Substitutions in a Minibinder Against a Trigger Factor C-Terminal Domain-Containing Protein

The target is a bacterial trigger factor C-terminal domain-containing protein.

Target sequence: MLQQVTVKTDDRKTLKPLLKSAIENEMKMVRLGLEHTRARLEDFEKKYQLSSEEFEHRLQSSESAETVDFSEWRMEIGMLKLLERQYKALEDAELD

Starting binder sequence: SNAMAARSRLLSLLFNAFRRAVRARERAREDGDDEGEERAKEAAREALEAFDILQDIIEEELQ

Folding the sequences together gives this model.
């Protein structure tokens, strides 16, 4: 469902290009974070011969104490999910 | 403003704090510093817990 955010200003002609530039700059930063996080996840997946999706599934059914690697892997997955949502929101934003 | 971007950056800071605490724990273990190792373990636990709490808050807000 498409949602709207309103920004009040007395100078739309000046503000709109600045907002567009800010969105583009933030997309660049988020993309760099995505690249880093995805690379780390690939390293974990190779190391343990397990997809991150399957790793998450196993964590839901496990009560074992978490290793440092598994804590980091889980944190990277959390970062990925957030960065992907941020990138999509920025990518989908329309400025009128 | 950009509150979601700020939360993303805070998650990253907490993750980095966890990694630093783990490295400090390893150094203390190598040095035989038992009290330093325990302090570092606690710092790692606290960073991870804070990360998890913030992540849960963010996920709830995005629902």
């Amino acid at each position: 469902m498409l949602q709207q955010v309103t920004v009040k200003t007395d100078d739309r002609k000046t503000l709109k290009p600045l907002l567009k530039s800010a969105i583009e700059n933030e997309m660049k930063m988020v993309r760099l974070g995505l690249e880093h996080t995805r690379a780390r996840l690939e390293d974990f997946e190779k190391k343990y011969q397990l997809s991150s999706e399957e790793f998450e599934h196993r964590l839901q059914s496990s009560e074992s104490a978490e290793t440092v690697d598994f804590s980091e892997w889980r944190m990277e997955i959390g970062m990925l999910k957030l960065l992907e949502r941020q990138y999509k929101a920025l990518e989908d934003a329309e400025l009128d | 403003s950009n509150a979601m971007a700020a939360r993303s950056r805070l998650l990253s800071l907490l993750f980095n704090a966890f990694r630093r605490a783990v490295r400090a724990r390893e150094r203390a273990r190598e040095d035989g510093d038992d009290e330093g190792e325990e302090r570092a373990k606690e710092a790692a636990r606290e960073a991870l817990e804070a990360f998890d709490i913030l992540q849960d808050i963010i996920e709830e807000e995005l629902q």

Every structure and binding outcome below is predicted by computation, not measured.

The first mutant is F15H+I58A. Phe15, on the binder's first helix, rests against target Glu72, Met75 and Glu76, while Ile58, on the second, lies against target Leu82. When these substitutions enter the binder, predicted affinity falls sharply. No reliable complex emerges. Both changes remove nonpolar surface, a plausible cause, but their effects cannot be separated.

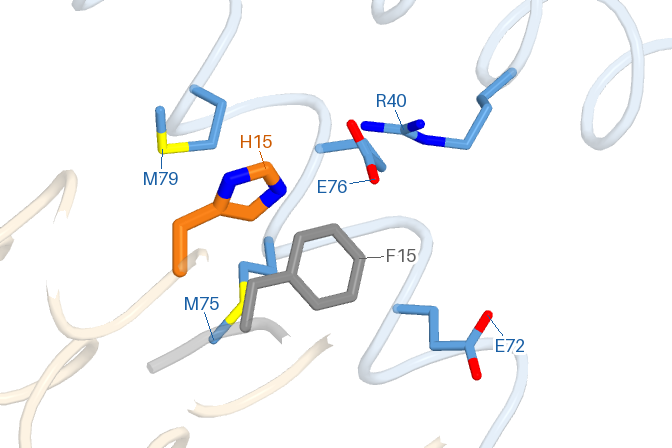
F15H near target Glu72, Met75 and Glu76, with the old side chain gray, the new one orange and target residues blue. These views use one predicted model apiece and draw its polar contacts as dashes; a bond that most other predictions lack is treated as absent in the text.

In N2D+Q55I, binder Asn2 has no steady partner and Gln55 only grazes target Gly78. Modelling suggests essentially unchanged binding, and the starting design remains the parent sequence. Asp2 stays free, while Ile55 settles against Gly78, a contact apparently too modest to matter.

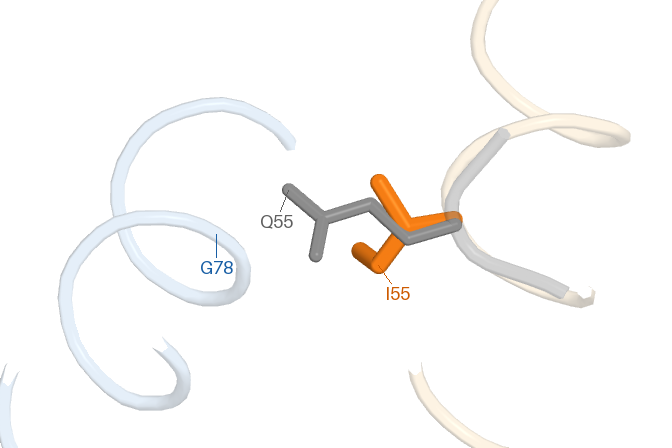
Q55I beside target Gly78.

F51I+L62E alters the second helix, where Phe51 covers target Met75 and Met79, and Leu62 lies against target Arg85 with a backbone hydrogen bond to it. The pair greatly weakens predicted affinity, and the binder cannot be placed with confidence. Isoleucine may cover the methionines less well than a ring, or glutamate may sacrifice the packing of Leu62.

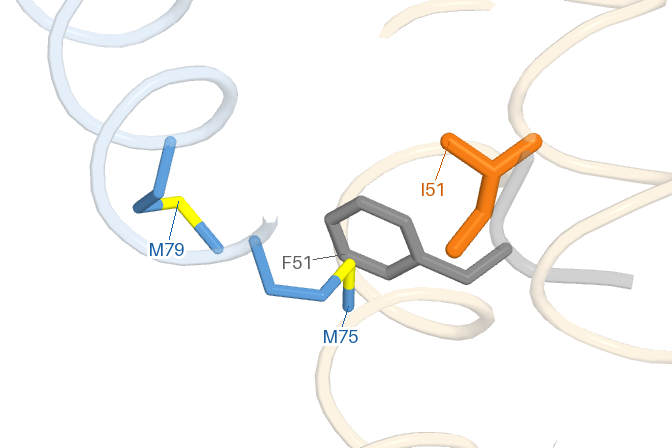
F51I beside target Met75 and Met79.

M4D+F15R replaces Met4, which leans on target Gln86, and Phe15, which meets target Glu72, Met75 and Glu76. It yields a binder predicted to grip about as firmly as the parent sequence, and is not retained. Asp4 makes a backbone hydrogen bond to Gln86. Arg15 keeps the Met75 contact and forms a salt bridge with Glu76, so its long stem and charged tip may together compensate for the ring.

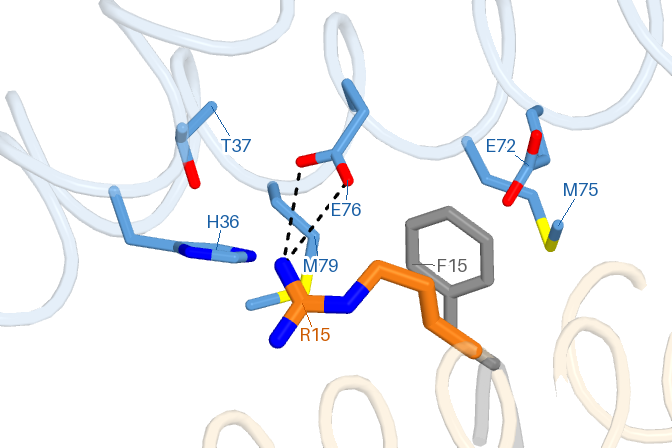
F15R with target Glu72, Met75 and Glu76.

M4L+F18Q changes Met4, next to target Gln86, and Phe18, whose ring lies across target Ser71, Glu72 and Met75. One would expect this mutant to bind far more weakly than the parent sequence. Its position on the target is unresolved. Trading a broad ring for a polar amide is the more drastic change and the likelier cause.

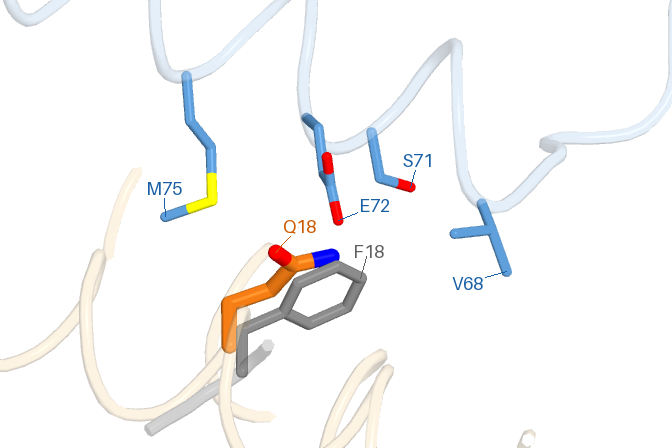
F18Q near target Val68, Ser71, Glu72 and Met75.

In A5Y+F15Y, Ala5 just brushes target Gln86, and Phe15 sits on target Glu72, Met75 and Glu76. With both tyrosines in place, predicted affinity falls. Tyr5 finds no steady partner. Tyr15 packs against Met75 and Glu76 and hydrogen bonds to target Arg40 and Glu76, but binder Ile58 loses target Leu82. New hydrogen bonds need not bring a net gain, since polar groups must shed water to form them.

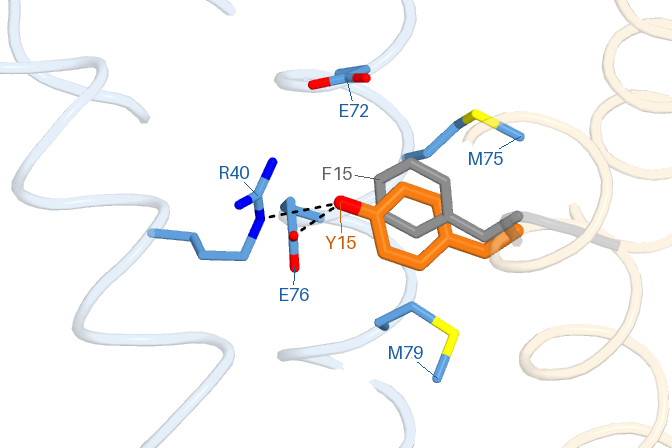
F15Y among target Arg40, Glu72, Met75 and Glu76.

F15N+I58L replaces the ring beside target Glu72, Met75 and Glu76 and the isoleucine on target Leu82. Modelling suggests much poorer binding, with no dependable arrangement of the two chains. Asparagine may be too short to pack on Met75, and leucine differs in shape from isoleucine. As in F15H+I58A, either position could be responsible.

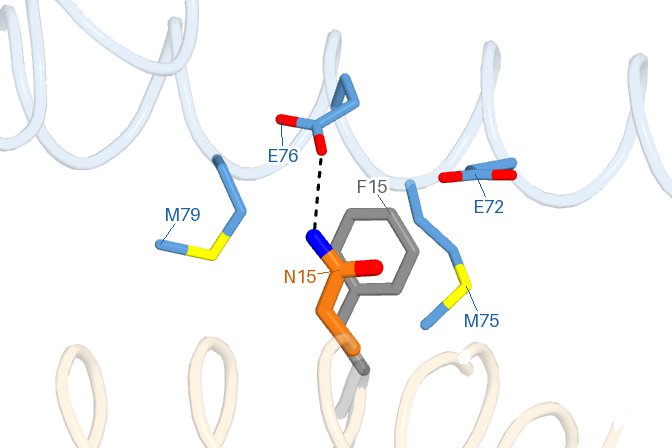
F15N near target Glu72, Met75 and Glu76.

S8M+F15Y changes Ser8, which touches target Leu82, along with Phe15 at target Glu72, Met75 and Glu76. The combination weakens predicted affinity. Met8 reaches both Leu82 and target Gln86, while Tyr15 packs against Met75 and Glu76 and hydrogen bonds to the latter. Tyr15 has now given up the Glu72 contact in two weaker mutants, which casts suspicion on it, though it is never tested alone.

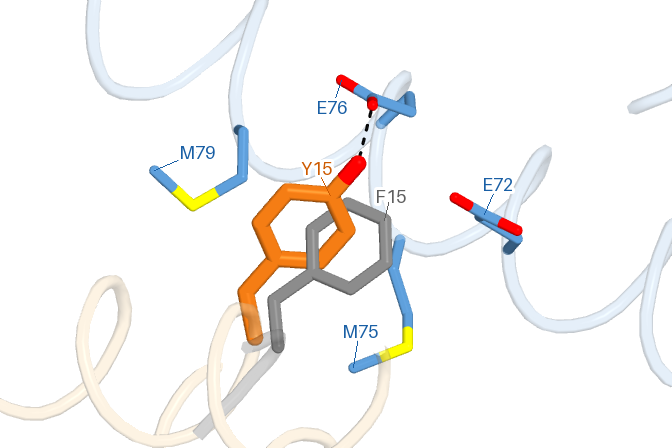
F15Y beside target Glu72, Met75, Glu76 and Met79.

F18H+Q55T replaces Phe18, over target Ser71, Glu72 and Met75, and Gln55, at the fringe of target Gly78. It yields a binder predicted to grip less firmly than the parent sequence, and the modelled complex is uncertain. Histidine keeps a ring, but a smaller and more polar one, probably less suited to Met75. Thr55 may also contribute.

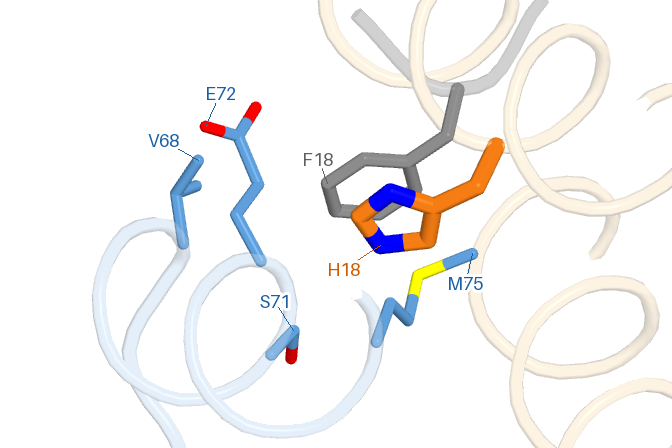
F18H near target Ser71, Glu72 and Met75.

In A3N+S8I, Ala3 has no lasting contact with the target, and Ser8 touches target Leu82. One would expect this mutant to bind far more tightly, and it becomes the parent sequence. Asn3 remains unengaged, whereas Ile8 packs against target Leu82, Leu83 and Gln86. The likely source of the gain is a branched hydrocarbon covering two leucines where a small hydroxyl group covered little, although Asn3 could act indirectly.

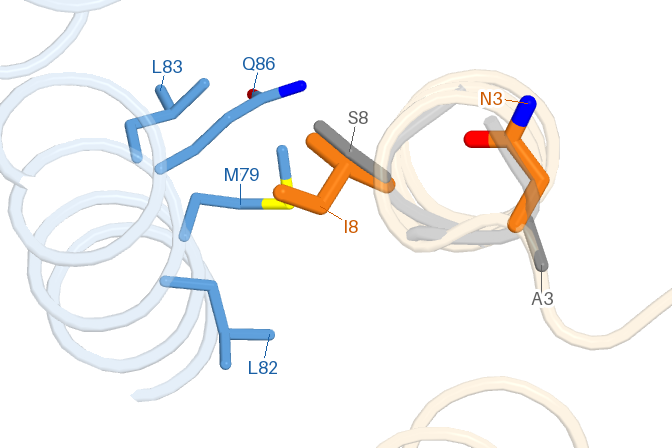
A3N+S8I, with target Met79, Leu82, Leu83 and Gln86.

F18E+V22Y+D52E alters three contacts: Phe18 with target Ser71, Glu72 and Met75, Val22 with target Val68, and the salt bridge from Asp52 to target Arg74. When all three change, predicted affinity drops steeply, and no trustworthy complex is found. Glu18 would bring negative charge toward Glu72, Tyr22 could crowd Val68, and the longer Glu52 could misalign the bridge.

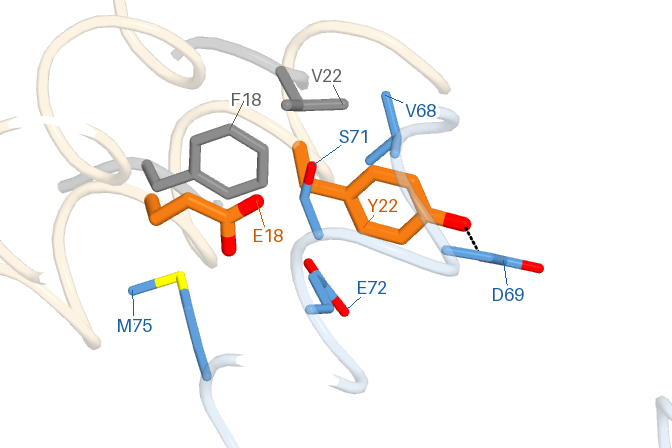
F18E+V22Y near target Val68, Ser71, Glu72 and Met75.

A5E+I8L changes Ala5, which skims target Glu26 and Gln86, and Ile8, seated on target Leu82, Leu83 and Gln86. Modelling suggests poorer binding. Glu5 lies close to the like charge of Glu26, and Leu8 keeps Leu82 and Gln86 but misses Leu83. Repulsion and poorer fit are both plausible. Neither leucine nor methionine at position 8 makes the Leu83 contact seen with isoleucine.

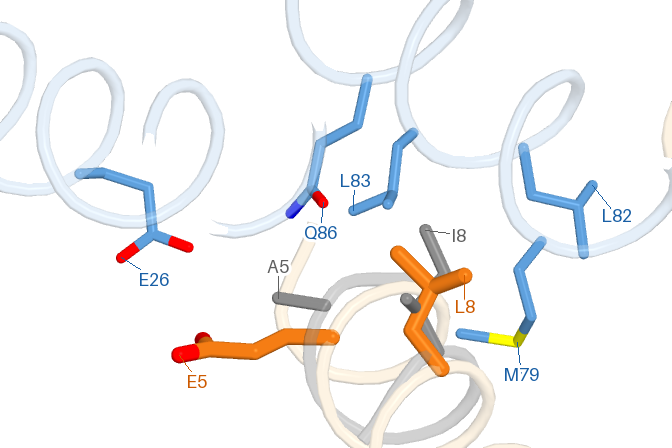
A5E+I8L, with target Glu26, Leu82, Leu83 and Gln86.

In L11F+F15L, Leu11 rests on target Met79, and Phe15 on target Glu72, Met75 and Glu76. The exchange lowers predicted affinity. Phe11 reaches Met79 and target Leu82, and Leu15 keeps Met75 and Glu76. Binder Met4 gains packing on target Gln86 and binder Arg19 a salt bridge to Glu72, but binder Phe51 loses Met79. The larger residue at 11 may displace Phe51 from their shared partner.

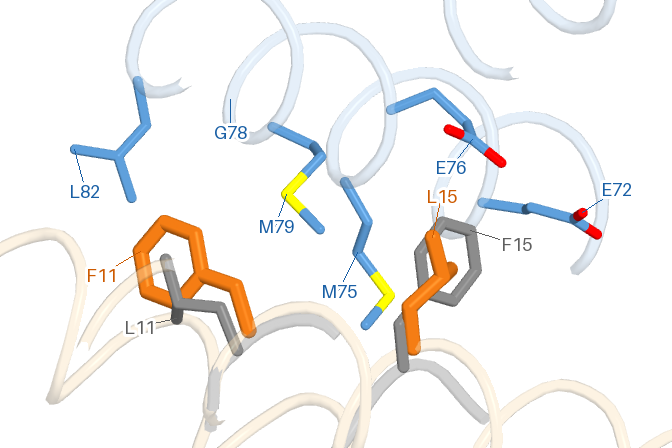
L11F+F15L beside target Met75, Glu76, Met79 and Leu82.

F51W+Q55Y replaces Phe51, on target Met75 and Met79, and Gln55, which hardly reaches target Gly78. It yields a binder predicted to grip more firmly, and this is the new parent sequence. Trp51 retains both methionines, while Tyr55 lies across Gly78 and target Leu82. Glycine has no side chain, so it leaves room for a flat ring, which may explain why tyrosine covers more than isoleucine did. The credit cannot be divided between the two rings.

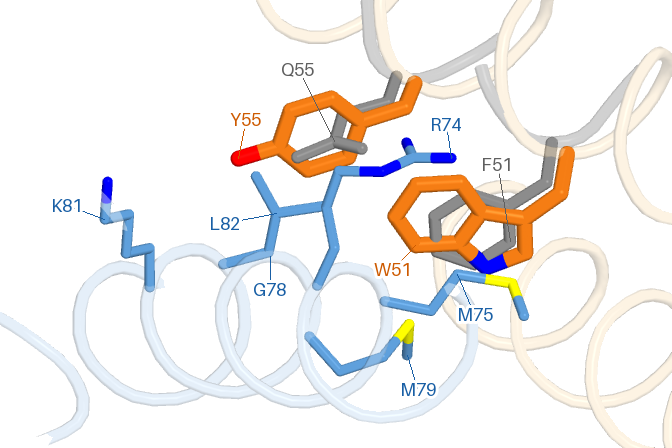
F51W+Q55Y with target Met75, Gly78, Met79 and Leu82.

L11Q+S12A+F18A changes Leu11, against target Met79, Ser12, faintly touching the same residue, and Phe18, now spanning target Val68, Ser71, Glu72 and Met75. One would expect this mutant to bind far more weakly than the parent sequence. Gln11 moves to target Leu82, Ala12 has no steady contact, and Ala18 keeps only Met75. Elsewhere, binder Ile8 loses Leu82, Phe15 trades Glu72 for Met79, and Arg23 pairs with Glu72 while nearing the like charge of target Arg40. Removing two large nonpolar side chains probably unsettles the whole interface.

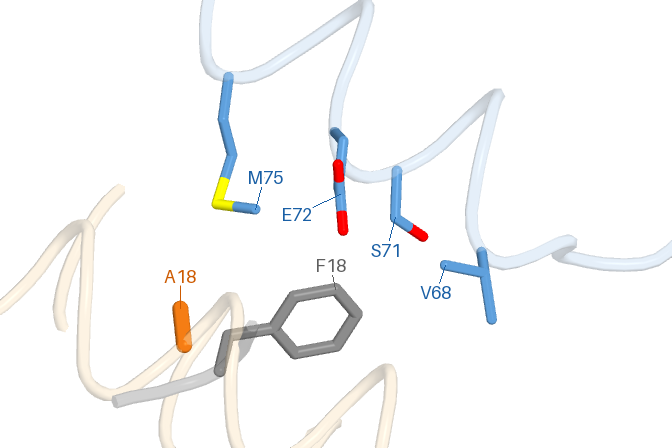
F18A beside target Val68, Ser71, Glu72 and Met75.

In S12G+L13R+F15L, Ser12 grazes target Met79, Leu13 has no steady partner, and Phe15 meets target Glu72, Met75 and Glu76. With these substitutions, predicted affinity rises, and the mutant becomes the parent sequence. Gly12 still only grazes Met79, and Arg13 makes no steady contact. Leu15 packs against Met75 and Glu76, and binder Arg19 gains a salt bridge to Glu72, perhaps using room vacated by the ring. That bridge also appears in L11F+F15L, which is predicted to be weaker, so the contacts do not fully explain the gain.

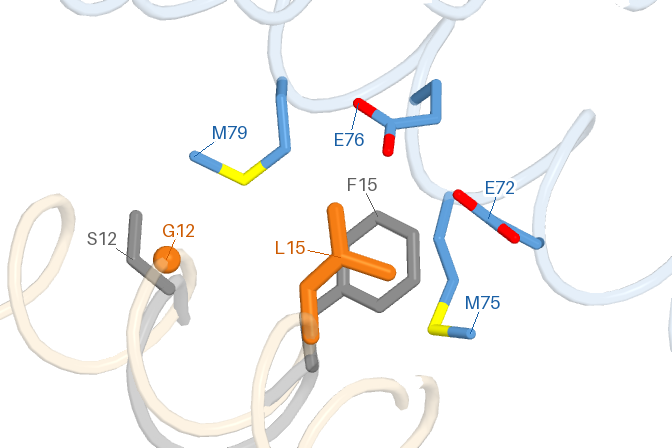
S12G+F15L near target Glu72, Met75, Glu76 and Met79.

The best design carries A3N+S8I+S12G+L13R+F15L+F51W+Q55Y. Its interface is modelled with confidence, and it is predicted to bind far better than the starting design.

Final binder sequence: SNNMAARIRLLGRLLNAFRRAVRARERAREDGDDEGEERAKEAAREALEAWDILYDIIEEELQ

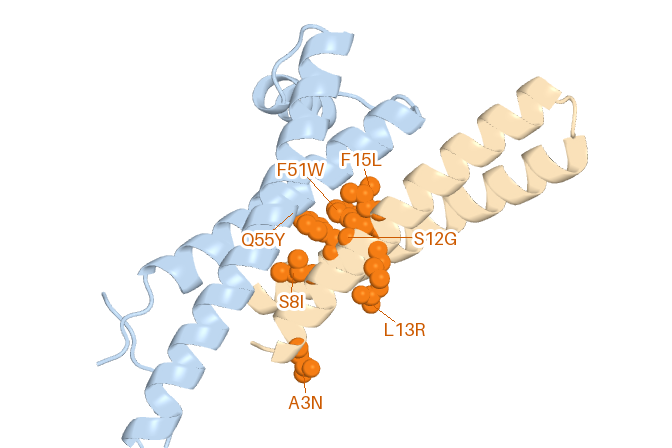
The whole final complex, with the target pale blue, the binder pale orange and side chains that differ from the start as orange spheres.

The predictions favor a binder that covers the target's helical strip of Val68, Met75, Gly78, Met79 and Leu82 with well-fitted nonpolar side chains. On the binder's first helix, this means isoleucine at 8 against Leu82, leucine at 11 on Met79, phenylalanine at 18 across Val68 and Met75, and valine at 22 on Val68. Position 15 depends on context: leucine serves in the best design, and arginine appears tolerable. On the second helix, the favored residues are Leu48 and a large aromatic at 51 over the methionine surface, tyrosine at 55 over Gly78, Ile58 on Leu82, and Leu62 against target Arg85. Salt bridges flank this packing, from binder Arg9, Arg19 and Asp52 to target Glu26, Glu72 and Arg74, respectively.

The predictions disfavor small or polar replacements for Phe18, either extra bulk or polarity at 11, tyrosine or short polar residues at 15, and an acid at 5 near target Glu26. Mutants that shrink the ring at 51 or replace Ile58 also fare poorly. Because every substitution is tested in company, these preferences remain inferences from combinations.